Engineer: The target is an EF-hand domain-containing protein from Photobacterium: MAIYHDKFIEAKVVQQGKVSSGDIMGAFPLDLKRANEILKFYSVKNTGSIEYSDIEHLYKQTDSFRPLYHNCDPDEVIKAIGLLFK

The starting nanobody, numbered sequentially, is: QVQLQESGGGLVQAGDSLRLSCTTSGSGLYYYAIGWFRQAPGEEREFGASITYGGRTNYADSVKGRFTISRDNAKNTVYLQMNSLKAEDTAVYYCAAREYGRSNRPEDYEYWGQGTQVTVSS

Predicted complex (target, then binder):
């Protein structure tokens, strides 16, 4: 389960430079508290790669971003998650 | 396996603007930042600007405020808008690709275009 969350986060970050709790809740059947925990856990696991913006209320890619799963196609990841959790 | 091709170079007058294009192709483009470098005769390649697939930019101090890097991911094209051009901007301009987590030093860029000449006359 955690690997699907992490891959989704990276897919959104490499595609759009940011990821929100709304993105997580749109992709997975979970609440805001859990979405925030998932994002925080990724940010700690991949330290420095994303940081929270108090102004935009989301996580943004940093200059230190280094994906954990760089062999994944972001479009295919999002498509697969949509099929698994819709 | 990223391929890059520059276009848009030419001869312009000091004070003019010019937009360079870098058309990208290949696999895994999501995982590469694209940078623009320049090289004057007898000099080392100098970093100008970079952009991630998601739009995060970085600029060298020498071009801040005059150059703007942007991209259109639908066209797989990265642009360098160069304003208020000076004679010292005369160089061959290269686009190049690096993986995230690498530096903006030329040694950390794995794939390179062939270059496009920009000449700024006084």
């Amino acid at each position: 389960m955690a690997i699907y969350h992490d891959k989704f986060i990276e897919a959104k970050v490499v595609q759009q430079g940011k990821v929100s709790s709304g993105d997580i809740m749109g992709a997975f059947p979970l609440d805001l508290k859990r979405a925030n925990e998932i994002l925080k856990f990724y940010s700690v696991k991949n330290t420095g790669s994303i940081e929270y913006s108090d102004i935009e209320h989301l996580y943004k890619q940093t200059d230190s971003f280094r994906p954990l799963y760089h062999n994944c196609d972001p479009d295919e990841v999002i498509k697969a998650i949509g099929l698994l959790f819709k | 396996q990223v391929q890059l091709q520059e276009s848009g170079g030419g001869l312009v007058q000091a004070g003019d603007s010019l937009r360079l294009s870098c058309t990208t192709s290949g696999s895994g483009l999501y995982y590469y930042a694209i940078g623009w470098f320049r090289q004057a005769p007898g000099e080392e390649r100098e970093f100008g600007a970079s952009i991630t697939y998601g739009g995060r930019t970085n600029y060298a101090d020498s071009v801040k405020g005059r150059f703007t890097i942007s991209r259109d991911n639908a066209k797989n094209t990265v642009y360098l808008q160069m304003n208020s051009l000076k004679a010292e901007d005369t160089a061959v301009y290269y686009c190049a690709a690096r993986e995230y987590g690498r530096s903006n030093r030329p040694e950390d860029y794995e794939y390179w275009g062939q270059g496009t000449q920009v000449t700024v006359s006084s």

Analyst: All structures and binding effects here are computed predictions, not laboratory measurements.

Engineer: Do Tyr53Leu and Arg56Ser, in the binder's CDR2, damage the interface?

Analyst: Yes, binding likely suffers, with no reliable pose emerging. Tyr53 rests against target Gln15, while Arg56 hydrogen-bonds to the Gln61 backbone and forms a salt bridge with Asp63. Serine lacks that reach and charge, though either change could be responsible.

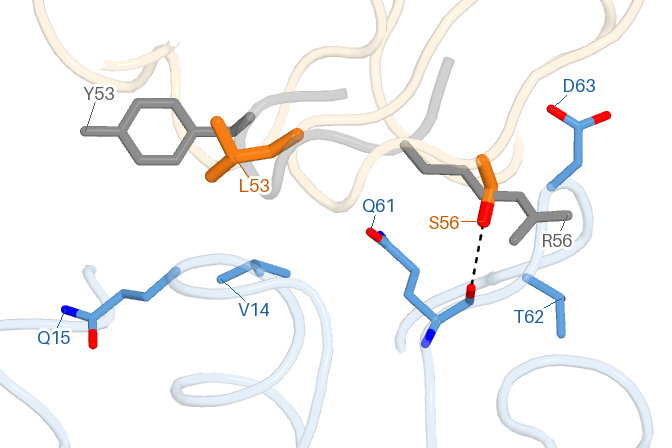
Arg56Ser and Tyr53Leu (old side chains gray, new orange) with target Gln15, Gln61 and Asp63 (blue). Here and below, any dashes link polar atoms that lie close in one sampled model; the discussion ignores those that don't recur across predictions.

Engineer: Is Arg56Asn with Tyr100Ser expected to keep, gain or lose binding?

Analyst: Likely to lose it, and the pose is uncertain. Asparagine cannot supply the salt bridge, and serine removes the CDR3 ring lying against target Phe65 and Pro67. The starting design remains the current lead.

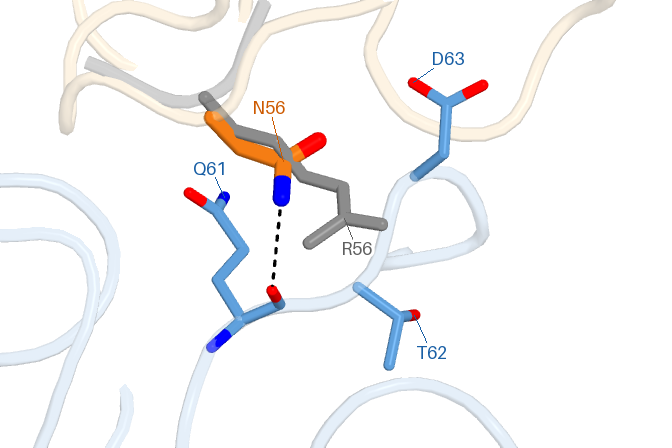
Arg56Asn with target Gln61, Thr62 and Asp63.

Engineer: Are Gly101Glu and Arg102Tyr, in CDR3, predicted to strengthen or weaken binding?

Analyst: Predicted to strengthen it. Gly101 only grazes the target, whereas glutamate meets its Ser64 and pairs with positively charged Arg66. Arg102 has no lasting contact, but tyrosine lies against target Asp63, with a hydrogen bond between their backbones. Both plausibly help, despite some lost packing at binder Tyr31 and Tyr100. This becomes the current lead.

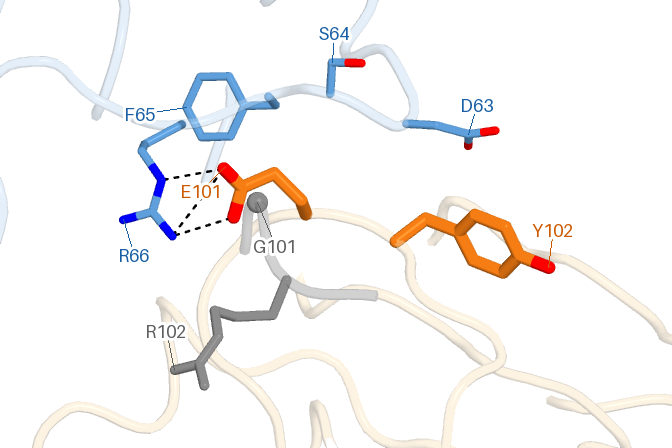
Gly101Glu and Arg102Tyr with target Asp63, Ser64 and Arg66.

Engineer: Do Thr52Met and Tyr53Ser harm that lead's interface?

Analyst: No, they likely benefit binding. Methionine gives up threonine's hydrogen bond to target Gln61 but stretches along Gln61, Thr62 and Asp63. Ser53 touches Val14 in place of Gln15, and binder Gly54 gains a backbone hydrogen bond with Gly17. A long side chain beside a small one may let CDR2 settle better. Both changes carry forward.

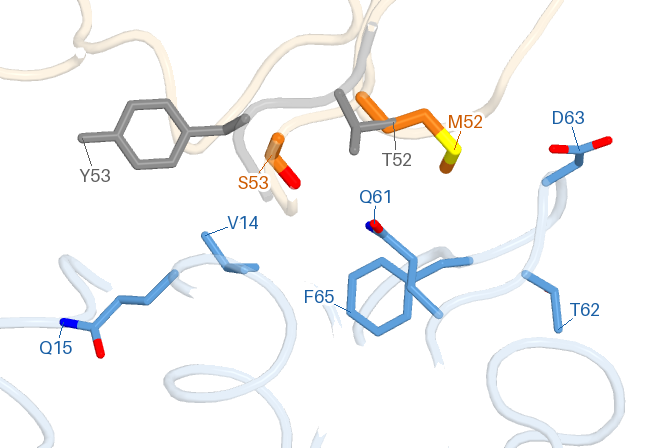
Thr52Met and Tyr53Ser with target Val14, Gln15 and Gln61 through Asp63.

Engineer: What is expected of Met52Ile with Gly54Tyr?

Analyst: A large likely loss, with no dependable pose. Gly54's backbone bonds to target Val14, Gly17 and Gln61, so a ring may not fit there. Branched isoleucine also lacks methionine's reach.

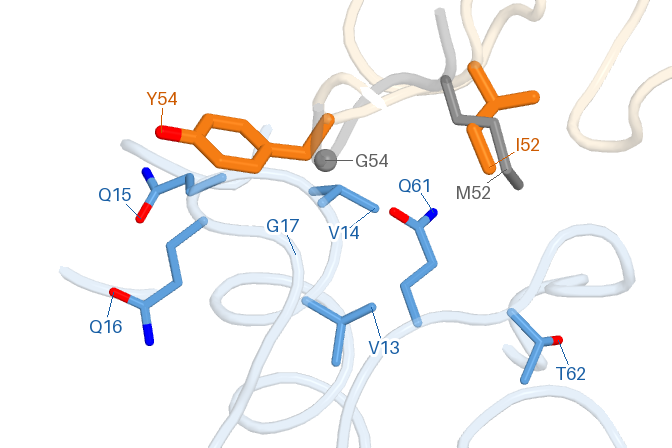
Gly54Tyr and Met52Ile with target Val14, Gly17, Gln61 and Thr62.

Engineer: Would Asn58Glu with Glu101Thr strengthen or weaken binding?

Analyst: Predicted to weaken it greatly, leaving the pose unresolved. Asn58, in CDR2, hydrogen-bonds to target Asp63, which could repel a glutamate. Threonine meanwhile forfeits the charge pairing with Arg66.

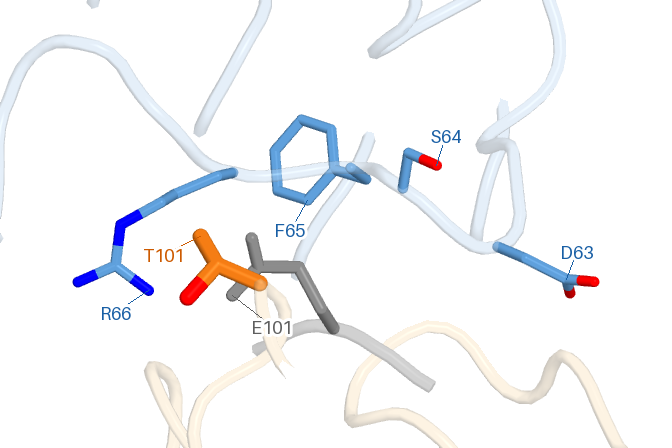
Glu101Thr, overlaid on the lead's pose, with target Ser64 and Arg66.

Engineer: Does Asn58Val alone damage the interface?

Analyst: Yes, binding likely suffers severely, and no credible pose appears. Valine adds no charge but cannot hydrogen-bond to target Asp63, suggesting that asparagine's bond itself matters.

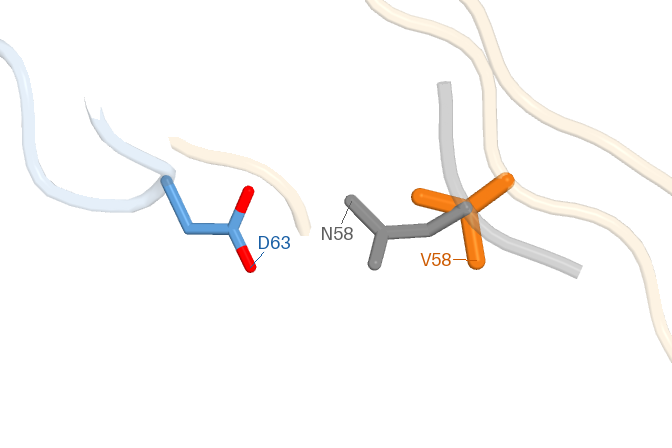
Asn58Val with target Asp63.

Engineer: Should Asn58Glu with Tyr102Lys keep, gain or lose binding?

Analyst: Likely to lose a great deal, without a trustworthy pose. Both original residues contact target Asp63, Asn58 through a hydrogen bond and Tyr102 through packing and its backbone. This mutant cannot separate their contributions.

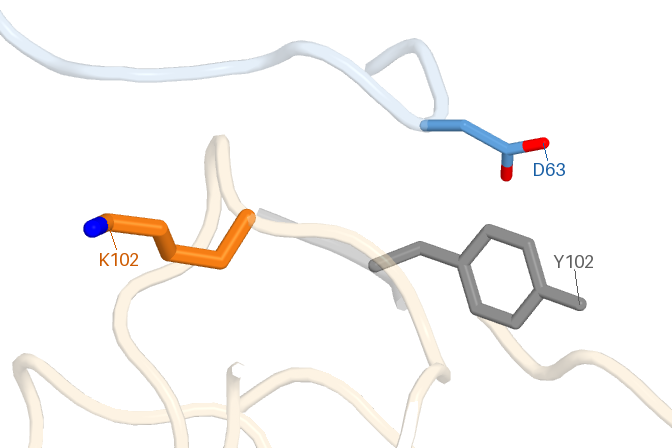
Tyr102Lys, overlaid on the lead's pose, with target Asp63.

Engineer: Which way do Tyr30Glu and Glu101Gly move binding?

Analyst: Predicted to weaken it sharply, with no convincing pose. Tyr30, in CDR1, covers target Val14, Gln15 and Pro74, a largely nonpolar patch that probably suits glutamate poorly. Glycine also removes the salt bridge to Arg66.

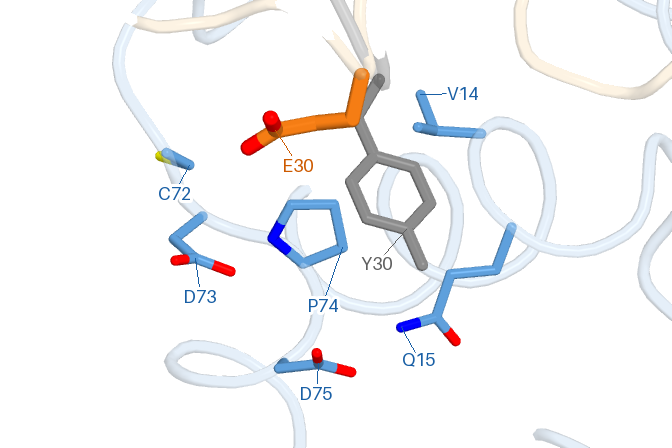
Tyr30Glu with target Val14, Gln15 and Pro74.

Engineer: Do Tyr30Ile and Glu101Ser hurt the interface?

Analyst: Yes, binding likely suffers. Isoleucine retains target Pro74 but loses Val14 and Gln15, while serine retains Ser64 but loses Arg66. These partial contacts may explain why the setback is smaller than the previous one.

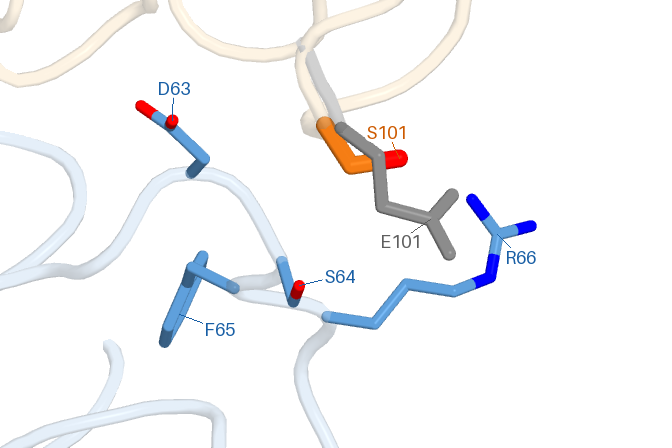
Glu101Ser with target Ser64 and Arg66.

Engineer: What is the expectation for Tyr31Leu, in CDR1?

Analyst: Likely to gain binding. Tyrosine touches target Asn71 and Cys72, and leucine only Asn71. However, binder Tyr30 picks up Cys72 while leaving Val14, and Tyr100 gains a hydrogen bond to the Asn71 backbone. The smaller residue may make room for those rings. This is now the current lead.

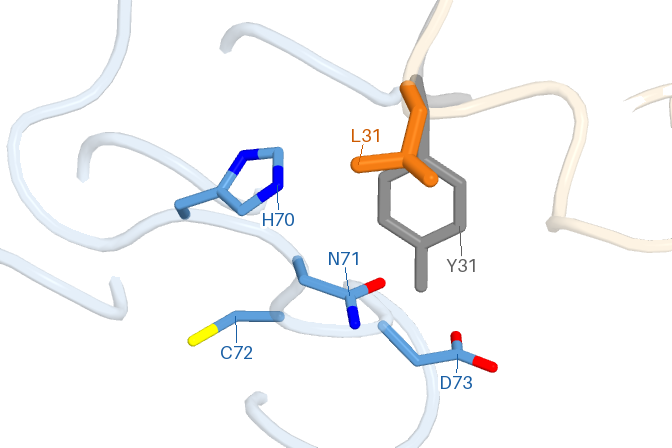
Tyr31Leu with target His70, Asn71 and Cys72.

Engineer: Are Arg56Leu and Glu101Arg predicted to strengthen or weaken binding?

Analyst: Predicted to weaken it substantially. Leucine still touches target Thr62 and Asp63 but loses the salt bridge and the Gln61 backbone bond. Arg101 puts positive charge beside target Arg66, and binder Tyr100 loses its bonds to His70 and Asn71. New CDR2 bonds to Gln61 apparently cannot compensate.

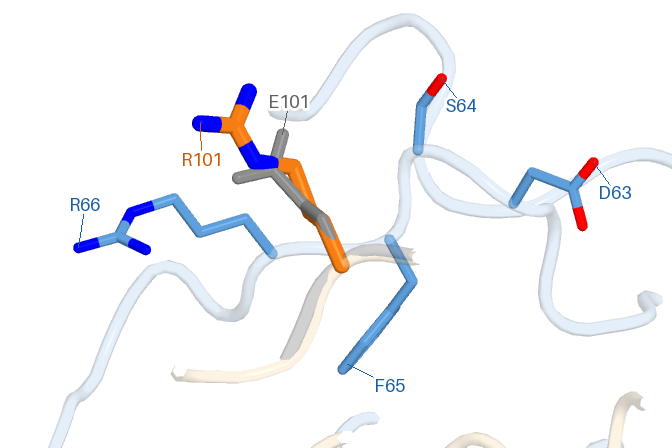
Glu101Arg with target Ser64 and Arg66.

Engineer: Does Arg56Lys with Glu99Pro damage the interface?

Analyst: Yes, binding likely suffers badly. Lysine preserves the salt bridge to target Asp63 but not the Gln61 backbone bond. Proline removes Glu99's salt bridge to Arg66 and may distort CDR3, where Tyr100 loses its hydrogen bond to His70.

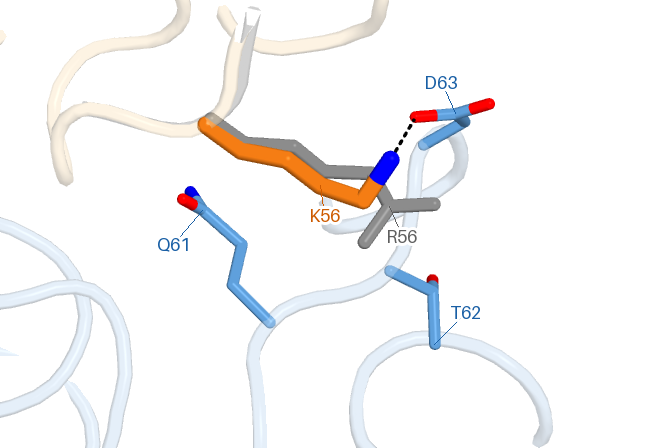
Arg56Lys with target Gln61, Thr62 and Asp63.

Engineer: Is Leu31Val with Gly55Glu expected to keep, gain or lose binding?

Analyst: Likely to lose heavily, with the pose undetermined. Valine may fall short of target Asn71, which leucine reaches. Gly55 only brushes Gln61, so its contacts explain little, though glutamate might strain the CDR2 turn.

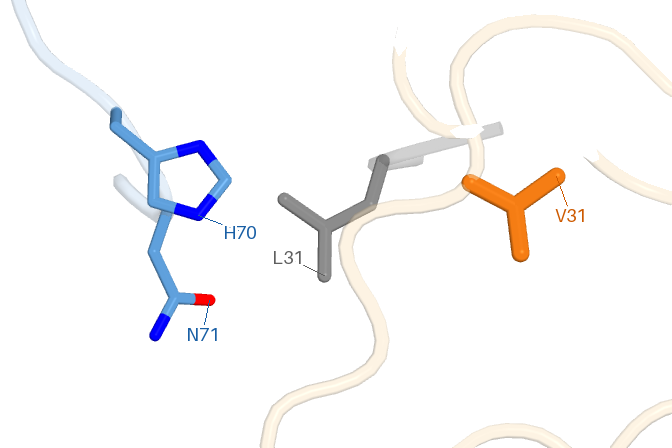
Leu31Val, overlaid on the lead's pose, with target His70 and Asn71.

Engineer: Would Asn58Tyr and Tyr100His strengthen or weaken binding?

Analyst: Predicted to weaken it greatly, with no reliable pose. Tyrosine may be too bulky to reproduce Asn58's bond to target Asp63. Tyr100 lies against Arg66, Pro67 and His70 and bonds to His70 and the Asn71 backbone, a span histidine may not cover.

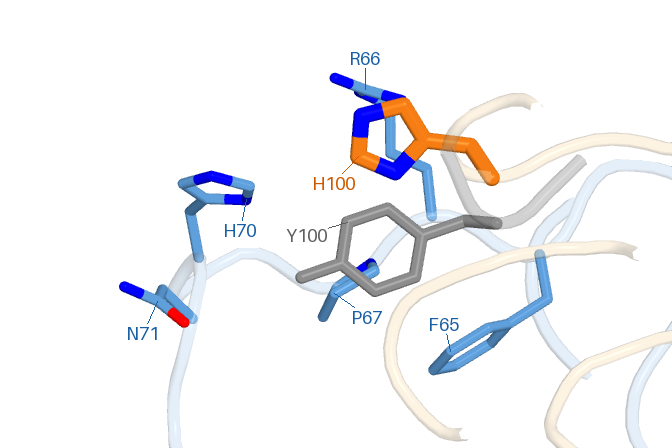
Tyr100His, overlaid on the lead's pose, with target Arg66, Pro67, His70 and Asn71.

Engineer: Does Tyr102Lys by itself harm the interface?

Analyst: Yes, binding likely suffers greatly, and the pose is uncertain. Lysine could in principle attract target Asp63, but arginine makes no stable contact from here either. The ring's packing may be what holds the backbone bond to Asp63 in place.

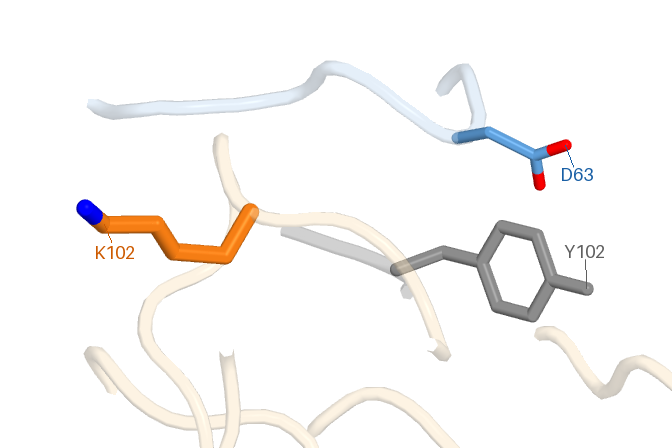
Tyr102Lys, overlaid on the lead's pose, with target Asp63.

Engineer: Which design is best overall?

Analyst: The one carrying Tyr31Leu, Thr52Met, Tyr53Ser, Gly101Glu and Arg102Tyr. It has a confidently modelled interface and is predicted to bind far better than the start: QVQLQESGGGLVQAGDSLRLSCTTSGSGLYLYAIGWFRQAPGEEREFGASIMSGGRTNYADSVKGRFTISRDNAKNTVYLQMNSLKAEDTAVYYCAAREYEYSNRPEDYEYWGQGTQVTVSS

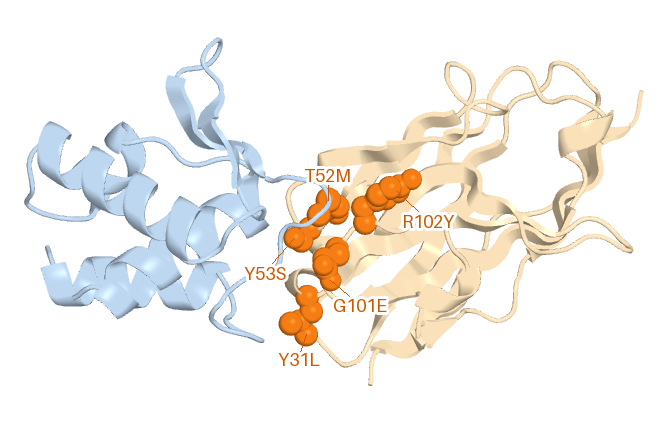
The final complex, target pale blue and binder pale orange, with changed side chains as orange spheres.

Engineer: What does this target want from a binder?

Analyst: The predictions favor gripping its Gln61 to Pro74 stretch with matched charges and close packing. Target Asp63 is surrounded by binder Arg56's positive charge, Asn58's hydrogen bond, Met52's long side chain and Tyr102's ring. Target Arg66 pairs with acidic residues at binder positions 99 and 101. Tyrosines at 30 and 100 cover the Pro67 to Pro74 region, with a smaller leucine at 31. Small residues at 53 and 54 appear to let the CDR2 backbone meet target Val14 and Gly17.

Single changes argue most directly against valine at 58 and lysine at 102, and for leucine over tyrosine at 31. Paired changes suggest, less certainly, avoiding bulk at 54, replacement of Arg56, smaller residues at 30 or 100, and lost or reversed charge facing target Arg66.